The binder covered a patch of gammaproteobacterial single-stranded DNA-binding protein where a strand bearing two tyrosines ran beside a leucine-rich helix, with lysines and arginines around the rim.

Target sequence: MARGINKVIIVGNLGRDPEIRYTQSGDAIANITVATSESWKDRNTGQQQENTEWHRIVLFRRLGELAGEYLRKGSQVYYRRQTKNTKMARSKRARALHHRNCC

The starting design, a 70-residue minibinder: DEEAKEIFKEIAKIYKKNKGKPNSVERFLEELDEFLEENDANVEVIFDPRTRTLIFMYDDEVYEVKLEDD

Predicted complex (target, then binder):
Amino acid sequence: MARGINKVIIVGNLGRDPEIRYTQSGDAIANITVATSESWKDRNTGQQQENTEWHRIVLFRRLGELAGEYLRKGSQVYYRRQTKNTKMARSKRARALHHRNCC
Amino acid sequence: DEEAKEIFKEIAKIYKKNKGKPNSVERFLEELDEFLEENDANVEVIFDPRTRTLIFMYDDEVYEVKLEDD
Repeated sequence: MARGINKVIIVGNLGRDPEIRYTQSGDAIANITVATSESWKDRNTGQQQENTEWHRIVLFRRLGELAGEYLRKGSQVYYRRQTKNTKMARSKRARALHHRNCC
Repeated sequence: DEEAKEIFKEIAKIYKKNKGKPNSVERFLEELDEFLEENDANVEVIFDPRTRTLIFMYDDEVYEVKLEDD
């Protein structure tokens, strides 16, 4: 079975101030655009090369509000998201009912 | 939340451990990633190294913390 990765990590700088909008229910939605840059030496020409990738990250509710308050154009950020933790956080709050017999 | 306080305390130790070393931010982020994975903590984390502000969501609540605060 091939191993997979269930994680997104982006380390870079915002290209503009966060864009904030609100849902019908009043929850914040923040959009940030993060630039990540890589550089290398072109093995054909020997010249220094650079590539910038732009990542759009959407942040919801309180996380989005705080991002809009603290981040601005040029801010360096570390963003990490991993979906499997939602289940464990719920189980920990529920006192790890069944599967956590070994604990 | 007591668990969130303990998580932040560990993150602050990781930050202090790597502060002042070459590539300190990169070292901190690598160790932070390992810590978060080992503890199944937080679905989303944002860290701004210029302001040393950490924003993380734990247990459906969002915390905003500055590192190096006593």

All structures and binding outcomes were computed; none was measured.

The first variant changed Val43 to Glu in a binder loop and Val62 to Leu in its third strand. Per the model, these mutations probably impaired recognition of the target. Neither this variant nor the start could be placed reliably on the target, so no contact explained the loss. The start remained the running best.

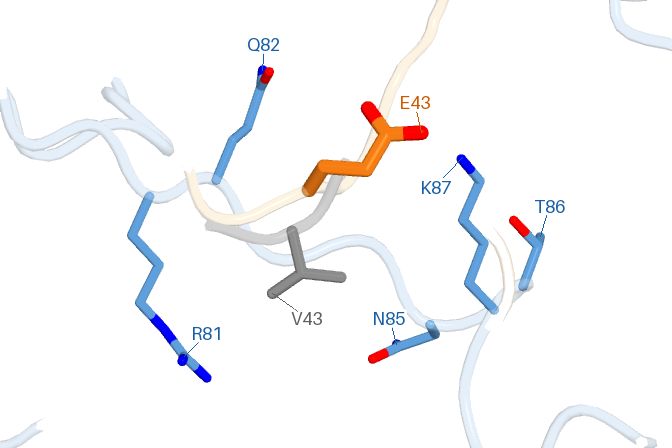
Val43 to Glu near target Arg81 and Gln82, with the old side chain gray, the new one orange and target residues blue. Each close-up shows one of several predicted models, with close polar atoms joined by dashes; some don't hold up in repeat predictions, and the text doesn't count them.

For Phe47 to Tyr in the first strand and Glu64 to Lys in the third, the predicted outcome against the running best was a wash. Tyr47 lay against target Tyr78 and paired with its backbone, while Lys64 hydrogen-bonded to target Tyr70. These plausible contacts brought no clear advantage, and neither mutation was kept.

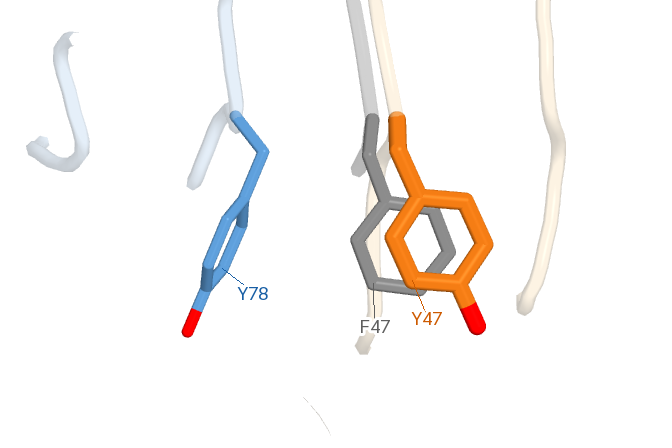
Phe47 to Tyr beside target Tyr78.

Next came Leu29 to Thr in the second helix, Asn42 to Glu in a loop and Asp48 to Ala in the first strand: modelled binding improved. The binder now had a credible placement, with Thr29 against target Tyr78, and Glu42 against target Thr83 and Lys84, hydrogen-bonding to the latter's backbone. Ala48 only grazed the target. All three were carried forward, and none could be credited alone.

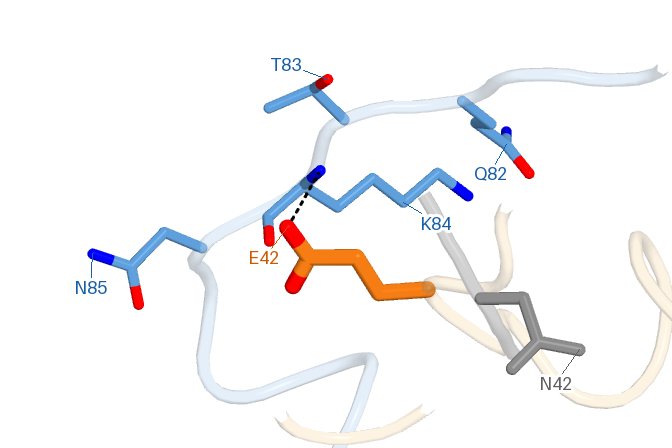
Asn42 to Glu near target Thr83 and Lys84, with the old binder laid onto the new pose.

According to the model, Glu42 to Asp with Ile46 to Ala probably impaired recognition severely. From the first strand, Ile46 had nestled among target Leu59, Leu63 and Tyr79. Alanine would leave much of that hydrophobic patch uncovered, and aspartate might fall short of the target loop that Glu42 reached. The variant had no dependable placement and was dropped.

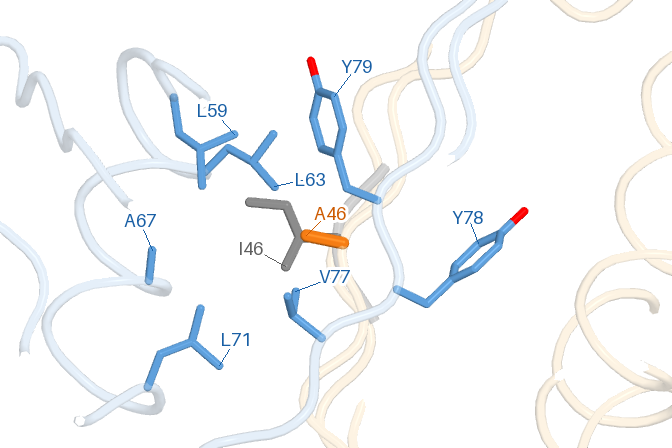
Ile46 to Ala among target Leu59, Leu63 and Tyr79.

The computed outcome for Glu37 to Gly in the second helix, together with Phe47 to Pro, was a large loss. Glu37 had formed a salt bridge with target Lys7, and Phe47 a backbone hydrogen bond with target Tyr78. Proline lacks the amide hydrogen used in strand pairing, and glycine removes the charge and tends to loosen helices. Either could explain why the binder no longer settled into a clear position.

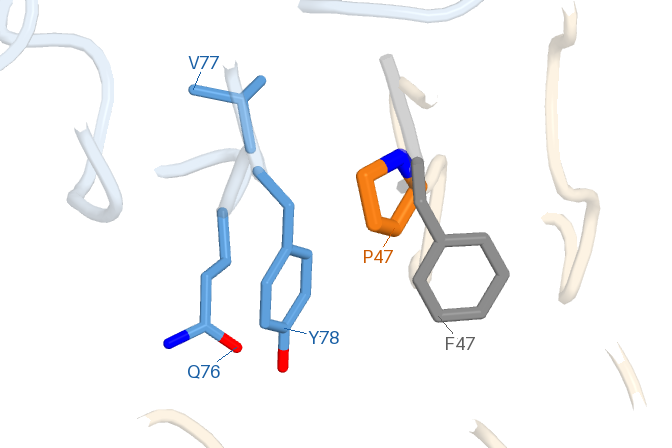
Phe47 to Pro alongside target Gln76, Val77 and Tyr78.

With Pro49 to Ile in the loop after the first strand, and Glu64 to Leu, predicted binding improved. Ile49 added a backbone hydrogen bond to target Gln76, plausibly extending the strand pairing. Leu64 still lay against target Leu66 and Tyr70, giving up a hydrogen bond to the tyrosine but removing a negative charge near target Glu69. The binder shifted, and both mutations joined the running best.

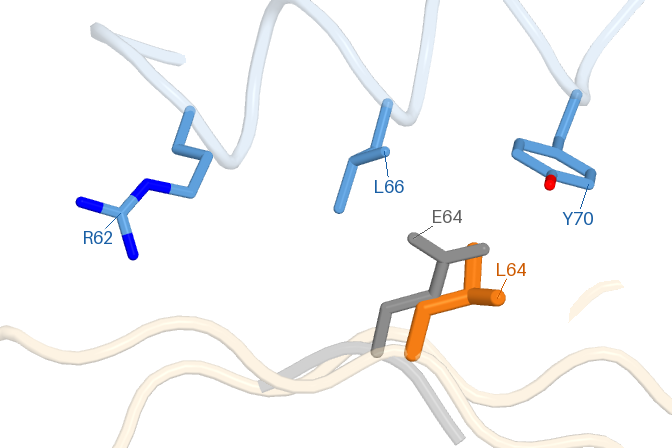
Glu64 to Leu near target Arg62, Leu66 and Tyr70.

The next variant combined Glu38 to Asp in the second helix with Glu44 to Phe and Val45 to Ala in the first strand, and the model indicated that recognition probably suffered greatly. Phe44 lost the glutamate's packing and hydrogen bond with target Tyr79. Ala45 kept a backbone bond to target Arg80 but no longer leaned on target Tyr78. Position 38 made no lasting contact, so a looser hold on the two tyrosines seemed the likelier cause.

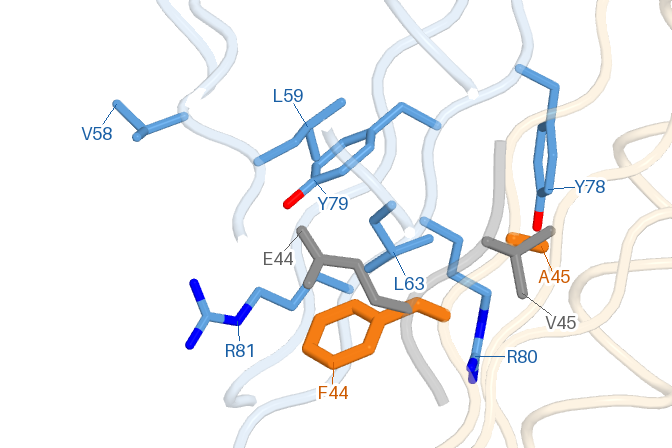
Glu44 to Phe and Val45 to Ala, with target Leu63, Tyr78, Tyr79 and Arg80.

Compared with the running best, Ile46 to Val with Met57 to Glu in the second strand gave a predicted gain. Valine let go of target Leu71 but retained Leu59, Leu63 and Tyr79, while Glu57 merely brushed target Leu63. The binder moved, bringing its Phe28 and Ile49 onto target Tyr78. That reseating may have mattered more than either side chain's own contacts. Both mutations were kept.

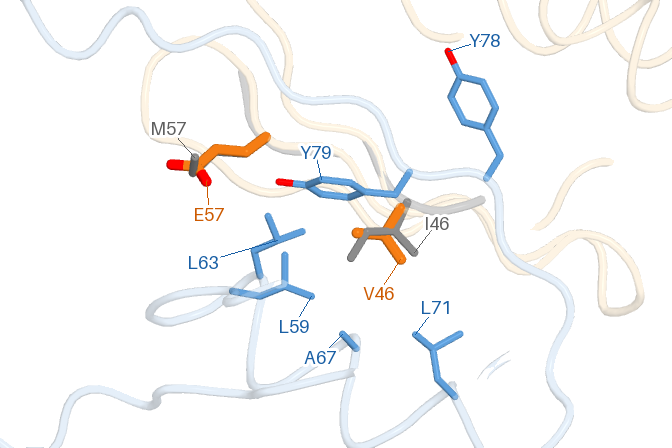
Ile46 to Val and Met57 to Glu, with target Leu59, Leu63, Leu71 and Tyr79.

Ala12 to Glu in the first helix, Glu37 to Ser, and Ile55 to Leu in the second strand were then tried together: computed binding worsened. Ser37 replaced salt bridges to target Lys7 and Arg80 with a hydrogen bond to Lys7, and Leu55 exchanged target Tyr70 for Ala67. Position 12 stayed off the interface. Binder Phe28 and Ile49 also slipped off target Tyr78, leaving several possible causes.

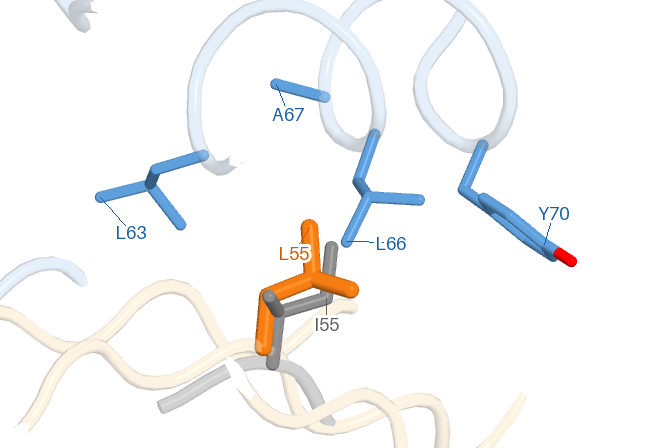
Ile55 to Leu against target Leu63, Leu66, Ala67 and Tyr70.

Per the model, Val46 to Met with Ile55 to Phe probably did serious harm to recognition. Met46 reached target Leu71 and Val77 but left Leu63. Phe55 kept the same partners, while binder Ile49 lost target Tyr78. The larger side chains may have fitted less well than compact, branched ones, though their effects could not be separated.

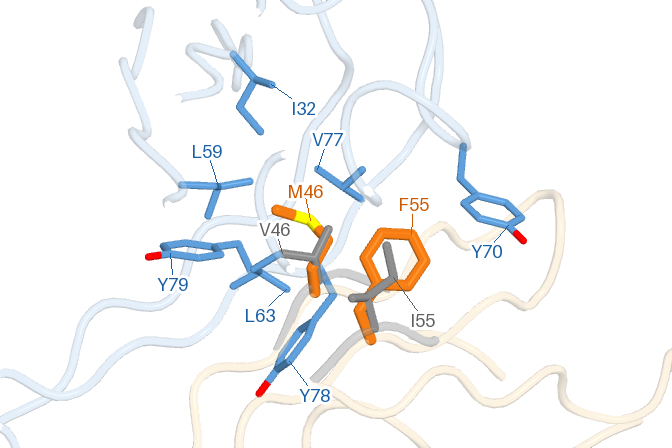
Val46 to Met and Ile55 to Phe, with target Leu59, Leu63, Tyr70, Val77 and Tyr79.

For Asp40 to Asn in a loop and Glu44 to Arg, the modelled outcome was a heavy loss. Asn40 gave up a salt bridge with target Lys84. Arg44, like phenylalanine before it, lost target Tyr79, and it also put a positive charge beside target Arg81. Removing two acids probably suited this basic rim poorly.

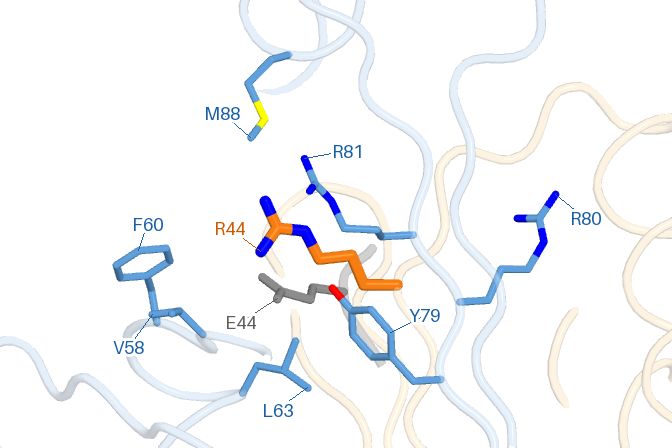
Glu44 to Arg near target Leu63, Tyr79 and Arg81.

Glu26 to Ala in the second helix came with Thr53 to Ile in the second strand: binding was predicted to improve. Position 26 had no persistent contact either way. Ile53 rested on target Tyr70 as threonine had, perhaps offering the ring more nonpolar surface. A shift also brought binder Val25, Thr29 and Asp33 onto target Val11, Ile9 and Lys7, respectively. This variant became the running best.

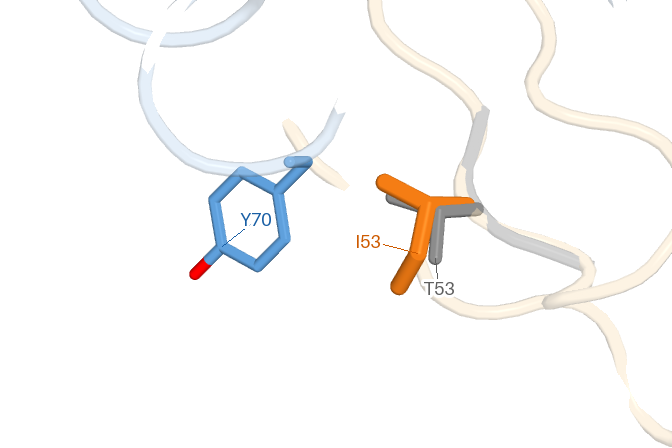
Thr53 to Ile beside target Tyr70.

In the model, Ala41 to Ile in a loop and Arg52 to Gly in the second strand probably left recognition about as it was. Position 41 went from skimming target Arg80 to skimming Gln82, and position 52 engaged nothing consistently, in keeping with a neutral result. Neither mutation was retained.

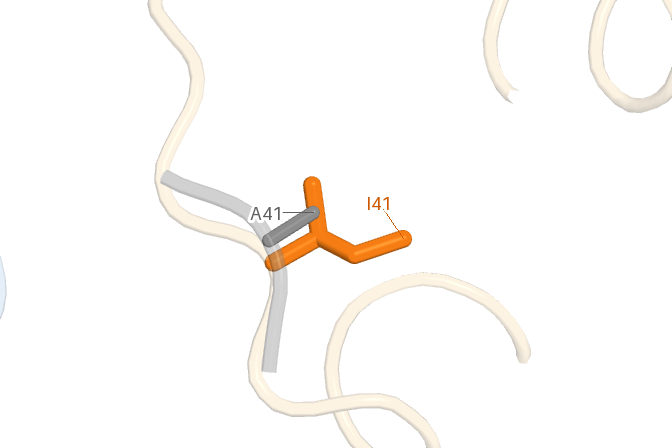
Ala41 to Ile, with no target residue near enough to be drawn.

Against the running best, the computed outcome for Ala12 to Glu, Tyr15 to Trp and Glu37 to Ser was a gain. Ser37 hydrogen-bonded to both target Lys7 and Arg80 in place of the salt bridges, while first-helix positions 12 and 15 made no regular contact. Some packing was lost as the binder shifted, so the contacts did not readily explain the gain. The mutations at 12 and 37 had earlier fared worse alongside Leu55, suggesting that their companions or the changed background mattered. All three were kept.

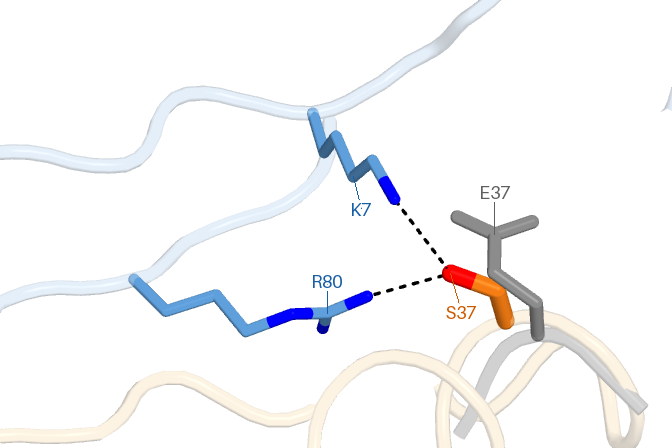
Glu37 to Ser with target Lys7 and Arg80, the old binder laid onto the new pose.

With Ile49 to Gln, and Glu61 to Met in the third strand, predicted binding worsened. Gln49 preserved the backbone bond to target Gln76 but lost the packing against Val77 and Tyr78, and position 61 remained outside the interface. Backbone pairing thus seemed to be only part of what isoleucine supplied.

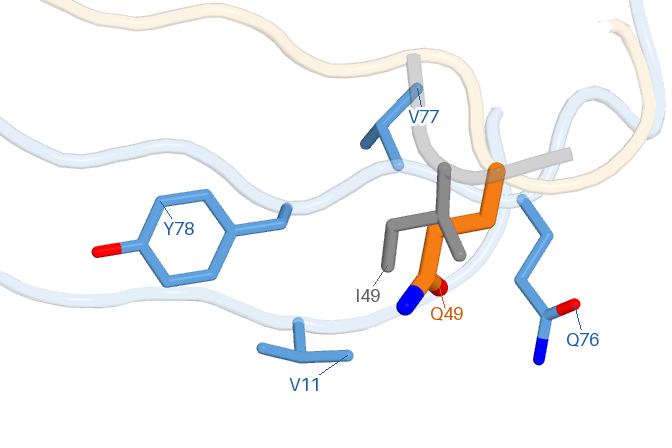
Ile49 to Gln alongside target Gln76, Val77 and Tyr78.

By the model's estimate, Asp1 to Ser at the binder's amino terminus, Arg50 to Gly in a loop and Glu61 to Val probably weakened recognition sharply. Only Arg50 had touched the target consistently, lying against Gln76, which glycine scarcely reached. Neighbouring Ile49 also lost target Tyr78, possibly because glycine made the loop more flexible. The variant was discarded.

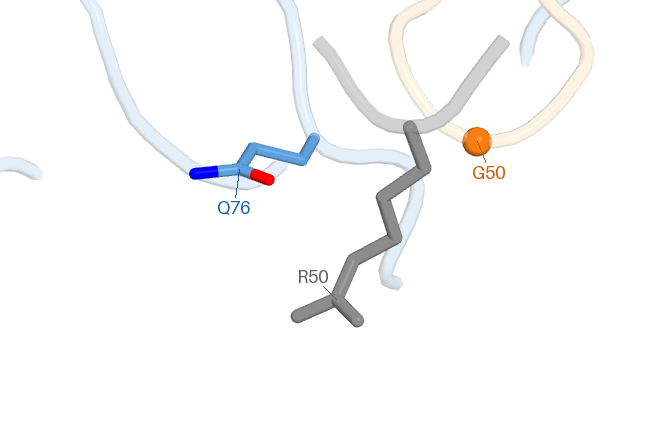
Arg50 to Gly beside target Gln76.

The overall best was the variant that added Glu12, Trp15 and Ser37 to the previously retained Ala26, Thr29, Glu42, Val46, Ala48, Ile49, Ile53, Glu57 and Leu64. It was predicted to bind far better than the start, with a confidently modelled interface.

Its sequence: DEEAKEIFKEIEKIWKKNKGKPNSVARFTEELDEFLSENDAEVEVVFAIRTRILIFEYDDEVYLVKLEDD

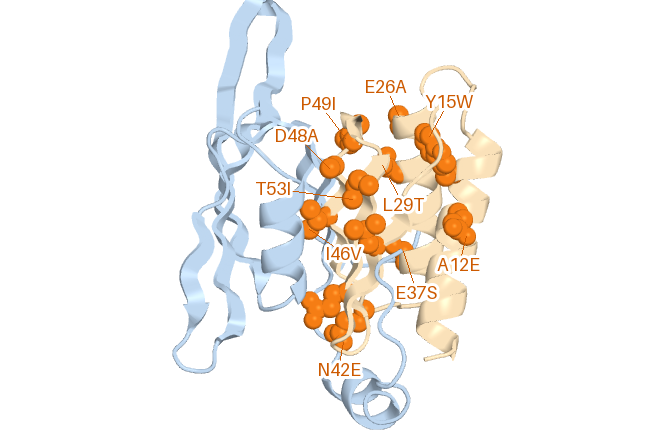
The final complex, with the target pale blue, the binder pale orange and side chains that differ from the start as orange spheres.

The predictions favored a binder that paired with the target's strand, through backbone bonds from binder positions 45, 47 and 49 to target Arg80, Tyr78 and Gln76. Hydrophobic side chains at those three positions covered Tyr78, and Arg50 lay against Gln76. Branched nonpolar residues suited the adjoining surface: binder Val46 on target Leu59, Leu63 and Tyr79, and binder Ile53, Ile55, Val62 and Leu64 along the target's helix. Acidic and polar groups suited the rim, where binder Glu44 hydrogen-bonded to target Tyr79, binder Asp33 and Ser37 met target Lys7 and Arg80, and binder Glu42 and Asp59 met target Arg93.

Because mutations always came in groups, the warnings were inferences too. The predictions disfavored variants with proline at binder position 47, glycine at 37 or 50, alanine at 45, alanine or methionine at 46, glutamine at 49, leucine or phenylalanine at 55, or loss of the acids at 40 and 44.